# Fitting an antibody Fv to a charged sheet on a DUF1416 protein

This site on a DUF1416 domain-containing protein from Actinomycetes poses a problem of mixed chemistry. Its strands display phenylalanine and leucine alongside arginine, glutamate and asparagine, and its loops add further acids. A binder has to cover the nonpolar surface while giving the polar groups partners to replace the water they lose.

Target sequence: MCGAPVQTQTLPAGVDVEKETVITGRVLATDGQPIGGAFVRLLDGGGEFTAEVVASGTGDFRFFAAPGDWTVRALSSSGNGTATVSPTSAGVHNVDVTVGE

Starting antibody Fv: VH: EVQLVQSGAEVKKPGESLKISCKGSGYTFTSRVIHWVRQAPGQRLEWMGSIYTRTGKTAYNQKFKDRFVFSLDTSVSTAYLQISSLKAEDTAVYYCARMTYNGYLYWGQGTTVTVSS VL: DIQMTQSPSSVSASVGDRVTITCSASQGISIDLNWYQQKPGKAPKLLIYHISKLGSGVPSRFSGSGSGTDFTLTISSLQPEDFATYYCQYSGFLTLTFGGGTKLEIK

Predicted starting complex, target first:
Amino acid sequence: MCGAPVQTQTLPAGVDVEKETVITGRVLATDGQPIGGAFVRLLDGGGEFTAEVVASGTGDFRFFAAPGDWTVRALSSSGNGTATVSPTSAGVHNVDVTVGE
Amino acid sequence: EVQLVQSGAEVKKPGESLKISCKGSGYTFTSRVIHWVRQAPGQRLEWMGSIYTRTGKTAYNQKFKDRFVFSLDTSVSTAYLQISSLKAEDTAVYYCARMTYNGYLYWGQGTTVTVSS
Amino acid sequence: DIQMTQSPSSVSASVGDRVTITCSASQGISIDLNWYQQKPGKAPKLLIYHISKLGSGVPSRFSGSGSGTDFTLTISSLQPEDFATYYCQYSGFLTLTFGGGTKLEIK
Repeated sequence: MCGAPVQTQTLPAGVDVEKETVITGRVLATDGQPIGGAFVRLLDGGGEFTAEVVASGTGDFRFFAAPGDWTVRALSSSGNGTATVSPTSAGVHNVDVTVGE
Repeated sequence: EVQLVQSGAEVKKPGESLKISCKGSGYTFTSRVIHWVRQAPGQRLEWMGSIYTRTGKTAYNQKFKDRFVFSLDTSVSTAYLQISSLKAEDTAVYYCARMTYNGYLYWGQGTTVTVSS
Repeated sequence: DIQMTQSPSSVSASVGDRVTITCSASQGISIDLNWYQQKPGKAPKLLIYHISKLGSGVPSRFSGSGSGTDFTLTISSLQPEDFATYYCQYSGFLTLTFGGGTKLEIK
């Protein structure tokens, strides 16, 4: 049994961005520097947990999620933060999460 | 059903050592943070520190960096708190608690430690 | 480090009273504020998570509110089983912070 997947900077091979909805971004400190190793949690439109990944050493995360309203929540050594993203279609949807504000 | 089961009550003398166990079940043990929390009689909850079960990374409240050691045995899904050179002020209930994905704590039942001469 | 200041430290109240407990963070903590109830000899029990969401099985007379650094737990009409100690709690990456607690006693 494994914990939440640790992320890499690039999409896995075989991801079809014309069919998949991908939420991706970086966890950033208030000065814009990336924060590695954060817990990054995806909350649905009702504010409930759906998925977790561990951000890469350069702060990268991604989720595969249906179109809809999502909150990305990060817990990091530099503080916590959230950001919202609302994909309406397939493709890559970028949202960075600033922590420590 | 998720459970955190702690080892039983301890009665000790000053200068002795003890090791409290916290066995997790009903979830993937190596995916969560385990926190240790102390409560002396009649006192408030006091965070001691934590261990991330995936990596063994620890964080300690500065007050508890001496004499208190967190460890794991992942083969038996158990976290440990070791206290050395016990003092009378170590008399307290010691809790382990697991951080859930929604960020709140699931608590063990507590281990009562009494240190007296 | 984030500190949580909880007030009052104690309150005496009667069954049926409305009680408000406050918690202030030393900096913004996003949504990562929880409330617990603790009775003597027992581990704390979750009441509220994500500032305002009720824990499973928690009666609707409990509510949470706030944002930024200032947060409130409200009990709208006290019941006999509500006399306990209440704690706010912040969850960080590998850290926790508890408020100092509020002891709610029968008047």

All structures and binding outcomes here are computed predictions, not measurements. Residues are numbered sequentially along each chain, without an antibody numbering scheme. Binder residues are marked VH or VL, and all others belong to the target.

In the starting model, VH V33, VH Y52 and VL F93 gather around target F39. VL D32 forms a salt bridge with target R73, and VL K53 forms another with target E48. This design is the first running best, and each step makes its replacements in whichever design holds that place.

## Around the target's arginines

Step 1 makes VH Y101L + VL S30G + VL S91N. VH Y101, in CDR-H3, lies against target F49 and E52 while its backbone hydrogen-bonds to R41 and R73. VL S30 touches target N80, and VL S91 bonds to it through the backbone. The variant's predicted interaction loses a great deal of strength against the running best, and no reliable pose emerges. Losing the aromatic ring may contribute, but the three effects cannot be separated.

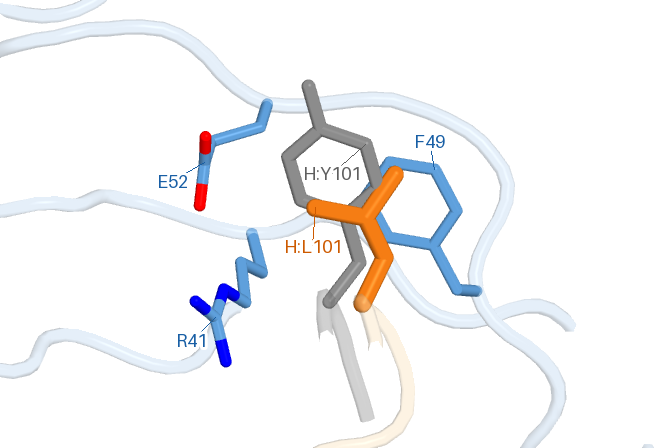
VH Y101L is shown beside target R41, F49 and E52, with the old side chain gray, the new one orange and target residues blue. Only one of the repeated predictions is pictured each time, with dashes for its possible hydrogen bonds; only those that persist from model to model count as bonds in the text.

Step 2 makes VL I31Y alone, replacing a CDR-L1 isoleucine that rests on target R73. This form of the binder is predicted to grip the target far less tightly. Its placement is too uncertain to reveal new contacts. The larger ring may fit poorly among its present neighbours, though that is only an inference.

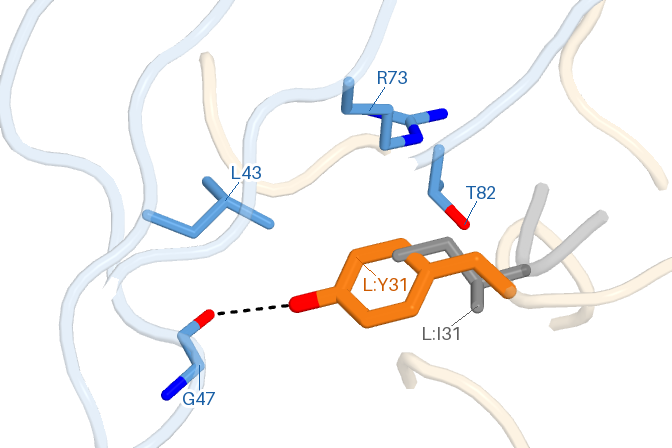
VL I31Y is shown with target L43, G47, R73 and T82.

Step 3 makes VH G103S in CDR-H3, where the glycine only grazes target R41 and R73. For this variant, we'd expect binding to be stronger than the running best's. The serine hydrogen-bonds to both arginines, whose guanidinium groups are good donors to a hydroxyl oxygen. This gain apparently outweighs two losses elsewhere: VL D32 stops packing against target N80, and VL Y49 gives up its hydrogen bond to target E48. VH G103S is carried forward.

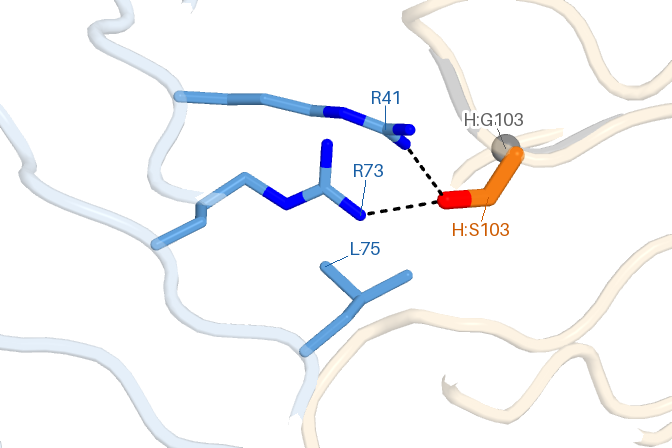
VH G103S is shown with target R41, R73 and L75.

Step 4 makes VH R54H + VL G28V + VL I31W. VH R54 and VL G28 make only glancing contact with target V54 and E101, respectively, while VL I31 rests on R73. Carrying these replacements, the binder is predicted to bind far worse than the running best, with no dependable pose. The bulky tryptophan is a possible cause, but its effect is not isolated.

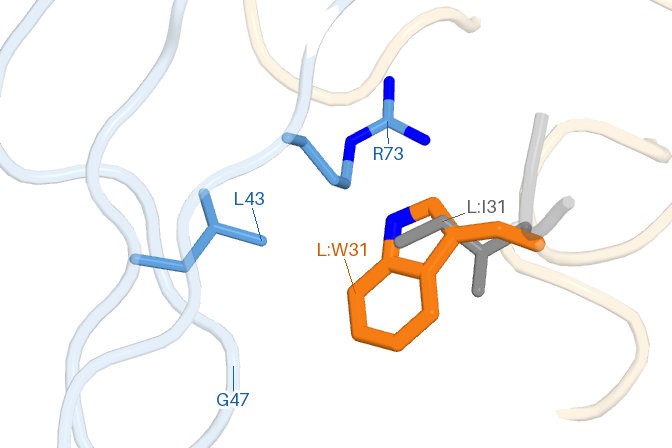
VL I31W is shown with target L43, G47 and R73.

Step 5 makes VH S103Q + VL D32Q + VL H50Q. All three old residues meet target R73: the serine by a hydrogen bond, the aspartate by a salt bridge and the CDR-L2 histidine by packing. The serine also bonds to R41, and the aspartate to N80. Introduced into the running best, the set produces a large predicted loss in binding, and the geometry becomes uncertain. Neutral glutamine cannot reproduce the aspartate's charge pairing, which plausibly accounts for part of the loss.

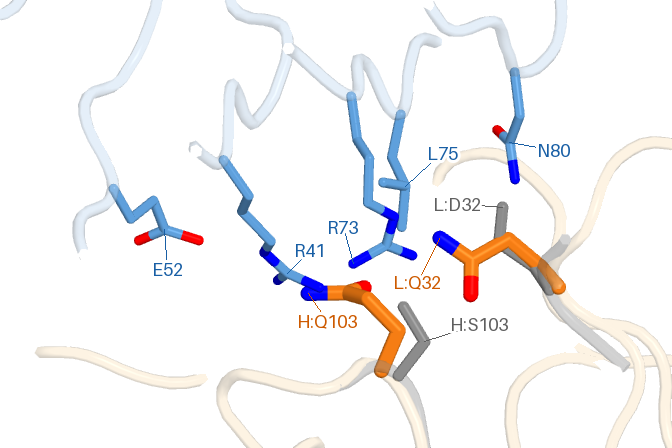
VH S103Q + VL D32Q is laid onto the earlier design's pose beside target R41, E52, R73, L75 and N80.

## The F39 patch and its polar surroundings

Step 6 makes VH T28L + VH Y52N + VL F93W. VH T28 just brushes target C2, and VH Y52 leans on F39. VL F93, in CDR-L3, covers target G37, F39, L75, S76 and S77. Of the running best and this variant, the better predicted binder is the running best, by far. The variant cannot be placed with confidence. Removing one ring beside F39 while enlarging another may spoil the nonpolar fit.

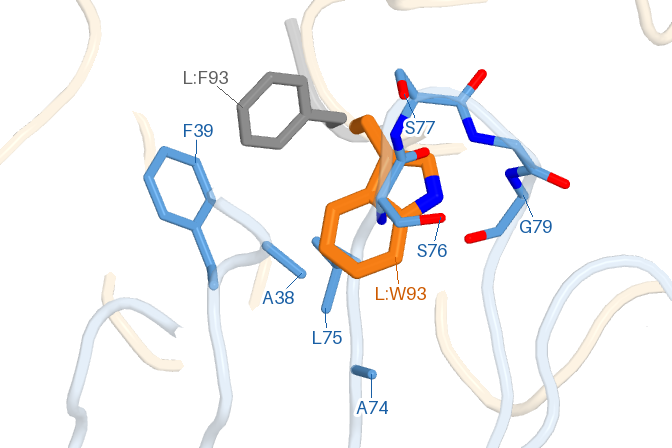
VL F93W is laid onto the earlier design's pose among target residues including F39, L75, S76 and S77.

Step 7 makes VH Y101F + VL I31F + VL Y49R. The VH tyrosine lies on target F49 and E52, VL I31 touches R73, and the framework residue VL Y49 now scarcely reaches E48. The modelled interaction is much weaker than the running best's, and there is no trustworthy pose to explain why. An arginine near E48 looks attractive on paper, but any benefit it offers is not enough in this combination.

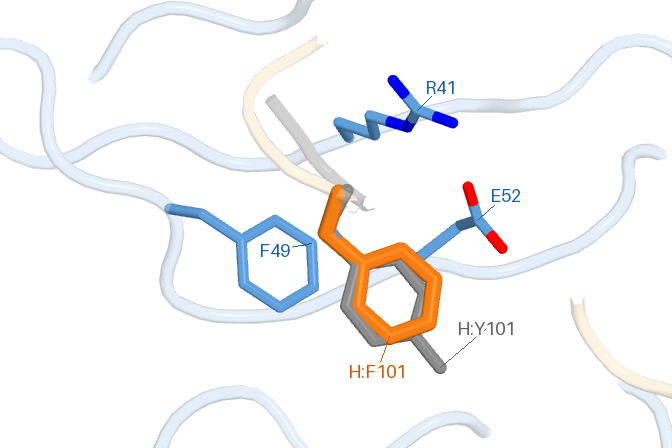
VH Y101F is shown with target R41, F49 and E52.

Step 8 makes VH T28E + VL D32N + VL S91T. VH T28 skims target C2, VL D32 pairs with R73 and bonds to N80, and the VL S91 backbone also bonds to N80. This form is predicted to grip the target much less tightly, leaving its contacts unresolved. Asparagine keeps the aspartate's shape but loses its charge, and threonine adds a branch close to a hydrogen-bonded backbone. Either could matter, as could the added glutamate.

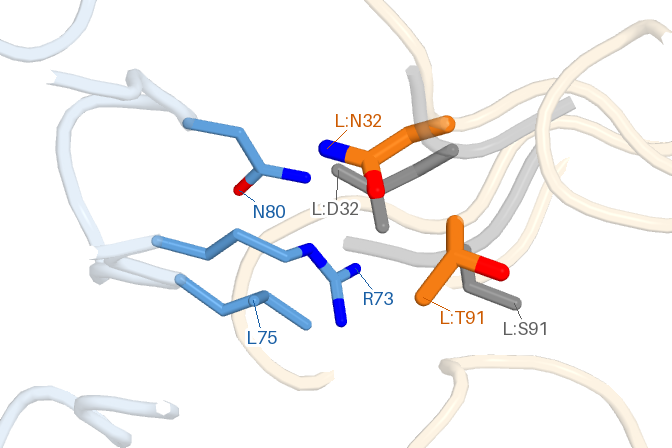
VL D32N + VL S91T is laid onto the earlier design's pose beside target R73, L75 and N80.

Step 9 makes VH S103Y + VL S91I + VL F93S. VH S103 bonds to target R41 and R73, the VL S91 backbone bonds to N80, and VL F93 covers the patch around F39 and L75. Here we'd expect binding to be far weaker than the running best's. No clear pose results. Two small residues grow while a large one shrinks, so crowding and lost nonpolar cover are both reasonable suspects.

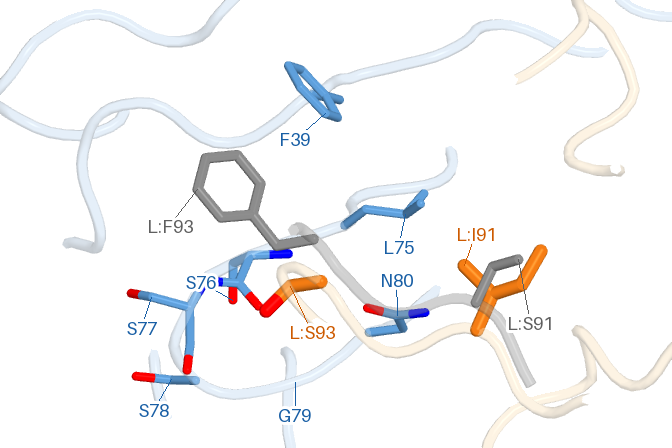
VL F93S + VL S91I is laid onto the earlier design's pose near target residues including F39, L75, S77 and N80.

## The L43 and E52 side of the sheet

Step 10 makes VH Y101H + VL I31Y + VL H50Y. VH Y101 lies on target F49 and E52, with backbone bonds to R41 and R73, and both VL residues rest on R73. Carrying these replacements, the binder is predicted to bind better than the running best, and all three are carried forward.

VH H101 keeps the packing and the backbone bond to R41, loses the bond to R73, and adds one to E52. Histidine plausibly suits this spot because its flat ring can both pack and donate a hydrogen bond to a carboxylate. VL Y31 spreads over target L43, R73 and T82, while VL Y50 lies on L43. Elsewhere, VL Q27 and VL S30 gain hydrogen bonds to target E101, and VL K53 gains contact with G47. VL S30 and VL Y90 stop packing against N80.

VL I31Y was strongly unfavorable alone in step 2, so its effect seems to depend on its surroundings, which now differ at VH 101, VH 103 and VL 50. No single replacement can take the credit.

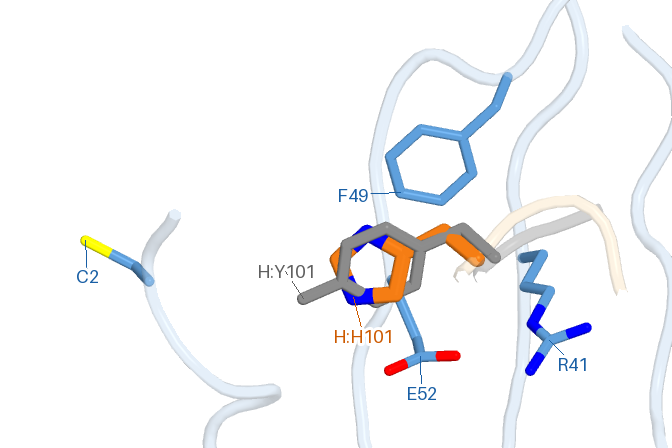
VH Y101H is shown with target C2, R41, F49 and E52.

Step 11 makes VH R54I in CDR-H2, where the arginine lightly touches target V54. Introduced into the running best, it produces a predicted loss in binding. The isoleucine finds no steady contact with the target. So faint an original contact does little to explain the result, though the arginine may offer longer-range attraction to this acidic protein.

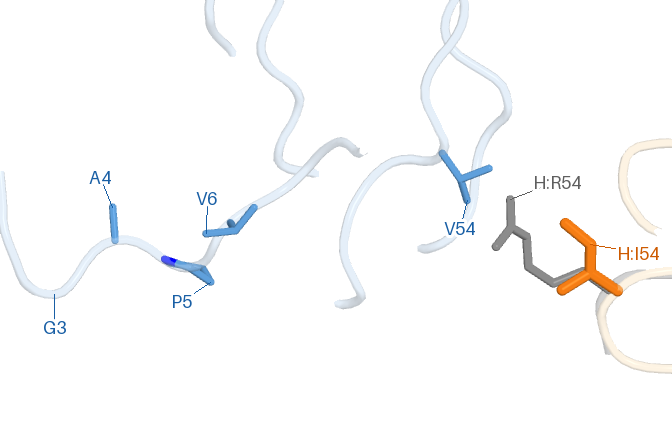
VH R54I is shown with target G3, A4, P5, V6 and V54.

Step 12 makes VH Y52R + VL I29L + VL Y31V. VH Y52 sits against target F39, VL I29 grazes E101, and VL Y31 spans L43, R73 and T82. Of the two designs, the running best is by a wide margin the better predicted binder. The variant has no well-defined pose. It gives up aromatic packing on two separate patches, either of which could underlie the loss.

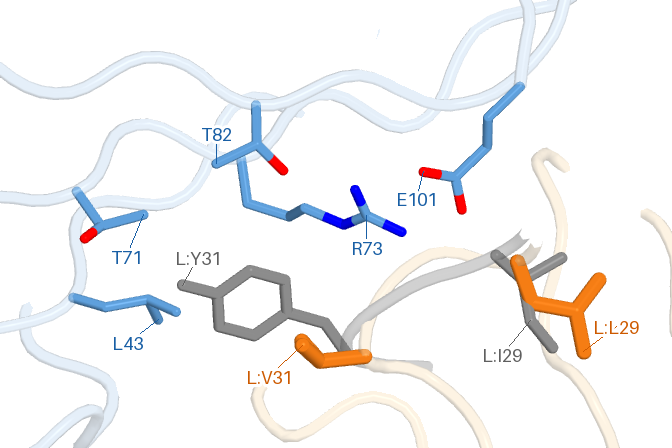
VL Y31V + VL I29L is laid onto the earlier design's pose beside target L43, T71, R73, T82 and E101.

Step 13 makes VH M99I + VH H101Q + VL Y31I. VH M99 touches target F39 and L75, VH H101 engages R41, F49 and E52, and VL Y31 covers L43, R73 and T82. The variant's computed interaction loses much strength against the running best, and its contacts cannot be read reliably. Restoring isoleucine at VL 31 may uncover L43, but the two CDR-H3 replacements could equally be responsible.

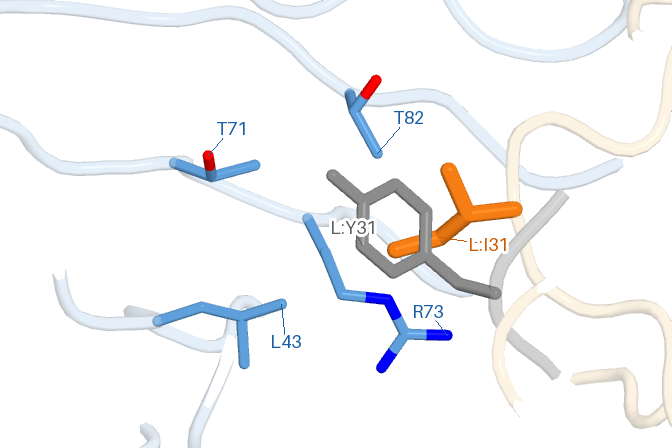
VL Y31I is shown with target L43, T71, R73 and T82.

## The CDR3 loops, from N80 across to F49

Step 14 makes VL Y90A, replacing a CDR-L3 tyrosine that hydrogen-bonds to target N80 and E101. The alanine form is predicted to grip the target far less tightly and yields no convincing pose. A methyl group has neither the reach nor the hydroxyl for such bonds, and losing the ring may also leave the loop less well supported.

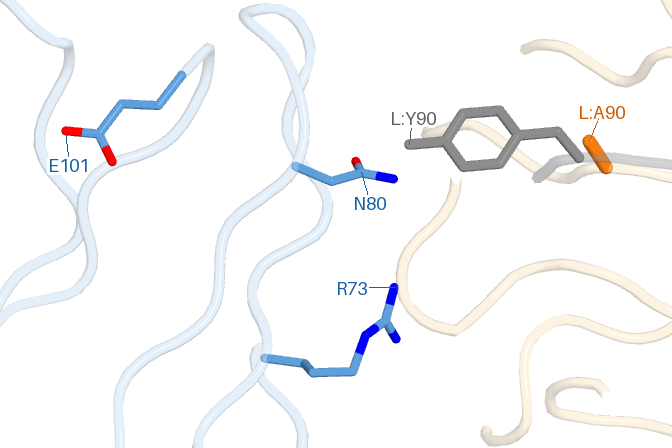
VL Y90A is shown with target R73, N80 and E101.

Step 15 makes VL G92S, at a glycine that only skims target L75 and N80. We'd expect this variant's binding to be weaker than the running best's. The serine makes the same faint contacts, while VH H101 loses its hydrogen bond to target E52. The cost therefore looks indirect, perhaps because glycine permits a loop shape that helps seat the whole Fv.

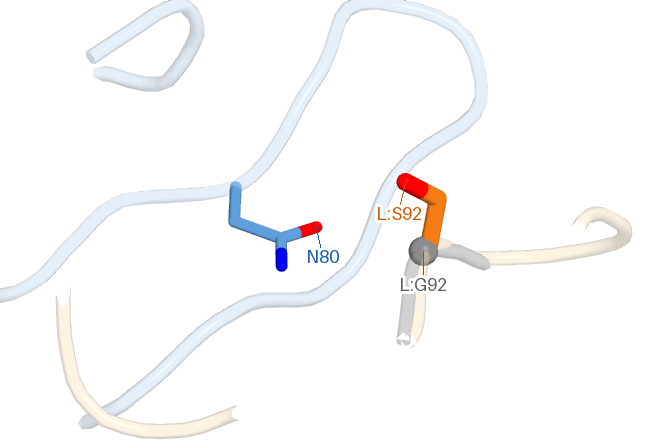
VL G92S is shown with target N80.

Step 16 makes VL S91H, at the serine whose backbone bonds to target N80. Carrying the histidine, the binder is predicted to bind far worse than the running best and cannot be positioned reliably. Space is probably tight, so a larger side chain could displace the backbone. The earlier variants with asparagine, threonine and isoleucine here fit that reading, although each carries other replacements.

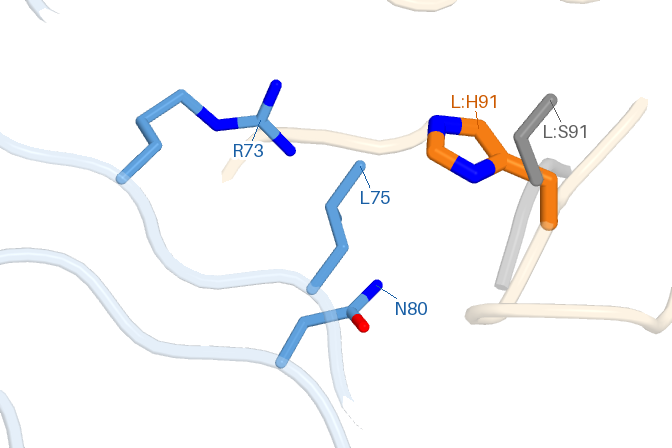
VL S91H is shown with target R73, L75 and N80.

Step 17 makes VH H101I. The histidine lies against target F49 and E52, hydrogen-bonds to E52, and reaches R41 through its backbone. In the running best, this replacement produces a large predicted loss in binding. Isoleucine retains the R41 bond and the F49 contact but no longer engages E52. VH R32 gains a salt bridge to that glutamate, while VH M99 loses contact with target L75. Nonpolar bulk appears to be a poor substitute for a polar ring here, even with the new charge pair.

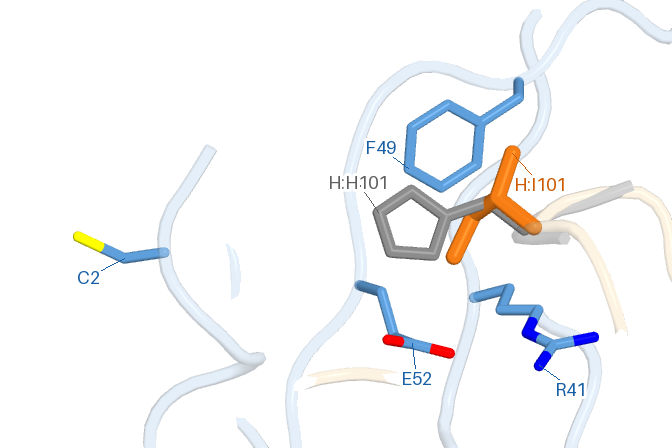
VH H101I is shown with target C2, R41, F49 and E52.

## The whole interface

The best design overall comes from step 10 and carries VH Y101H + VH G103S + VL I31Y + VL H50Y. It is predicted to bind far better than the starting design, with moderate confidence in the modelled interface.

Final sequence: VH: EVQLVQSGAEVKKPGESLKISCKGSGYTFTSRVIHWVRQAPGQRLEWMGSIYTRTGKTAYNQKFKDRFVFSLDTSVSTAYLQISSLKAEDTAVYYCARMTHNSYLYWGQGTTVTVSS VL: DIQMTQSPSSVSASVGDRVTITCSASQGISYDLNWYQQKPGKAPKLLIYYISKLGSGVPSRFSGSGSGTDFTLTISSLQPEDFATYYCQYSGFLTLTFGGGTKLEIK

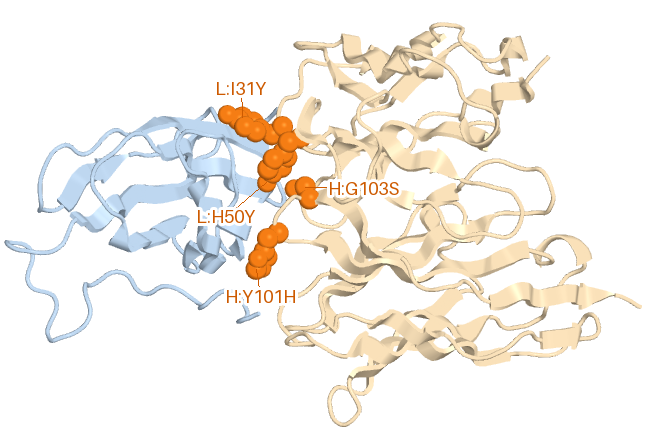
The final complex is shown with the target pale blue, the binder pale orange and the side chains that differ from the start as orange spheres.

The predictions favor compact polar partners for the target's arginines: serine at VH 103, which in the final model bonds to R41, and aspartate at VL 32 for R73. They also favor a hydrogen-bonding ring at VH 101, where histidine meets target F49 and E52. Near target N80, the preferred arrangement is tyrosine at VL 90, a small serine at VL 91 and glycine at VL 92.

On the nonpolar patches, the favored design covers target F39 with VH V33, VH Y52, VH M99 and VL F93, and target L43 with tyrosines at VL 31 and VL 50. Support for these residues, and for VL D32, comes from contacts and combined replacements, so their individual worth is less certain.

The predictions argue against enlarging VL 91 or VL 92, trimming VL Y90 to alanine, or putting isoleucine at VH 54 or VH 101. They also caution against adopting VL I31Y by itself, since it is favored only together with the other retained replacements.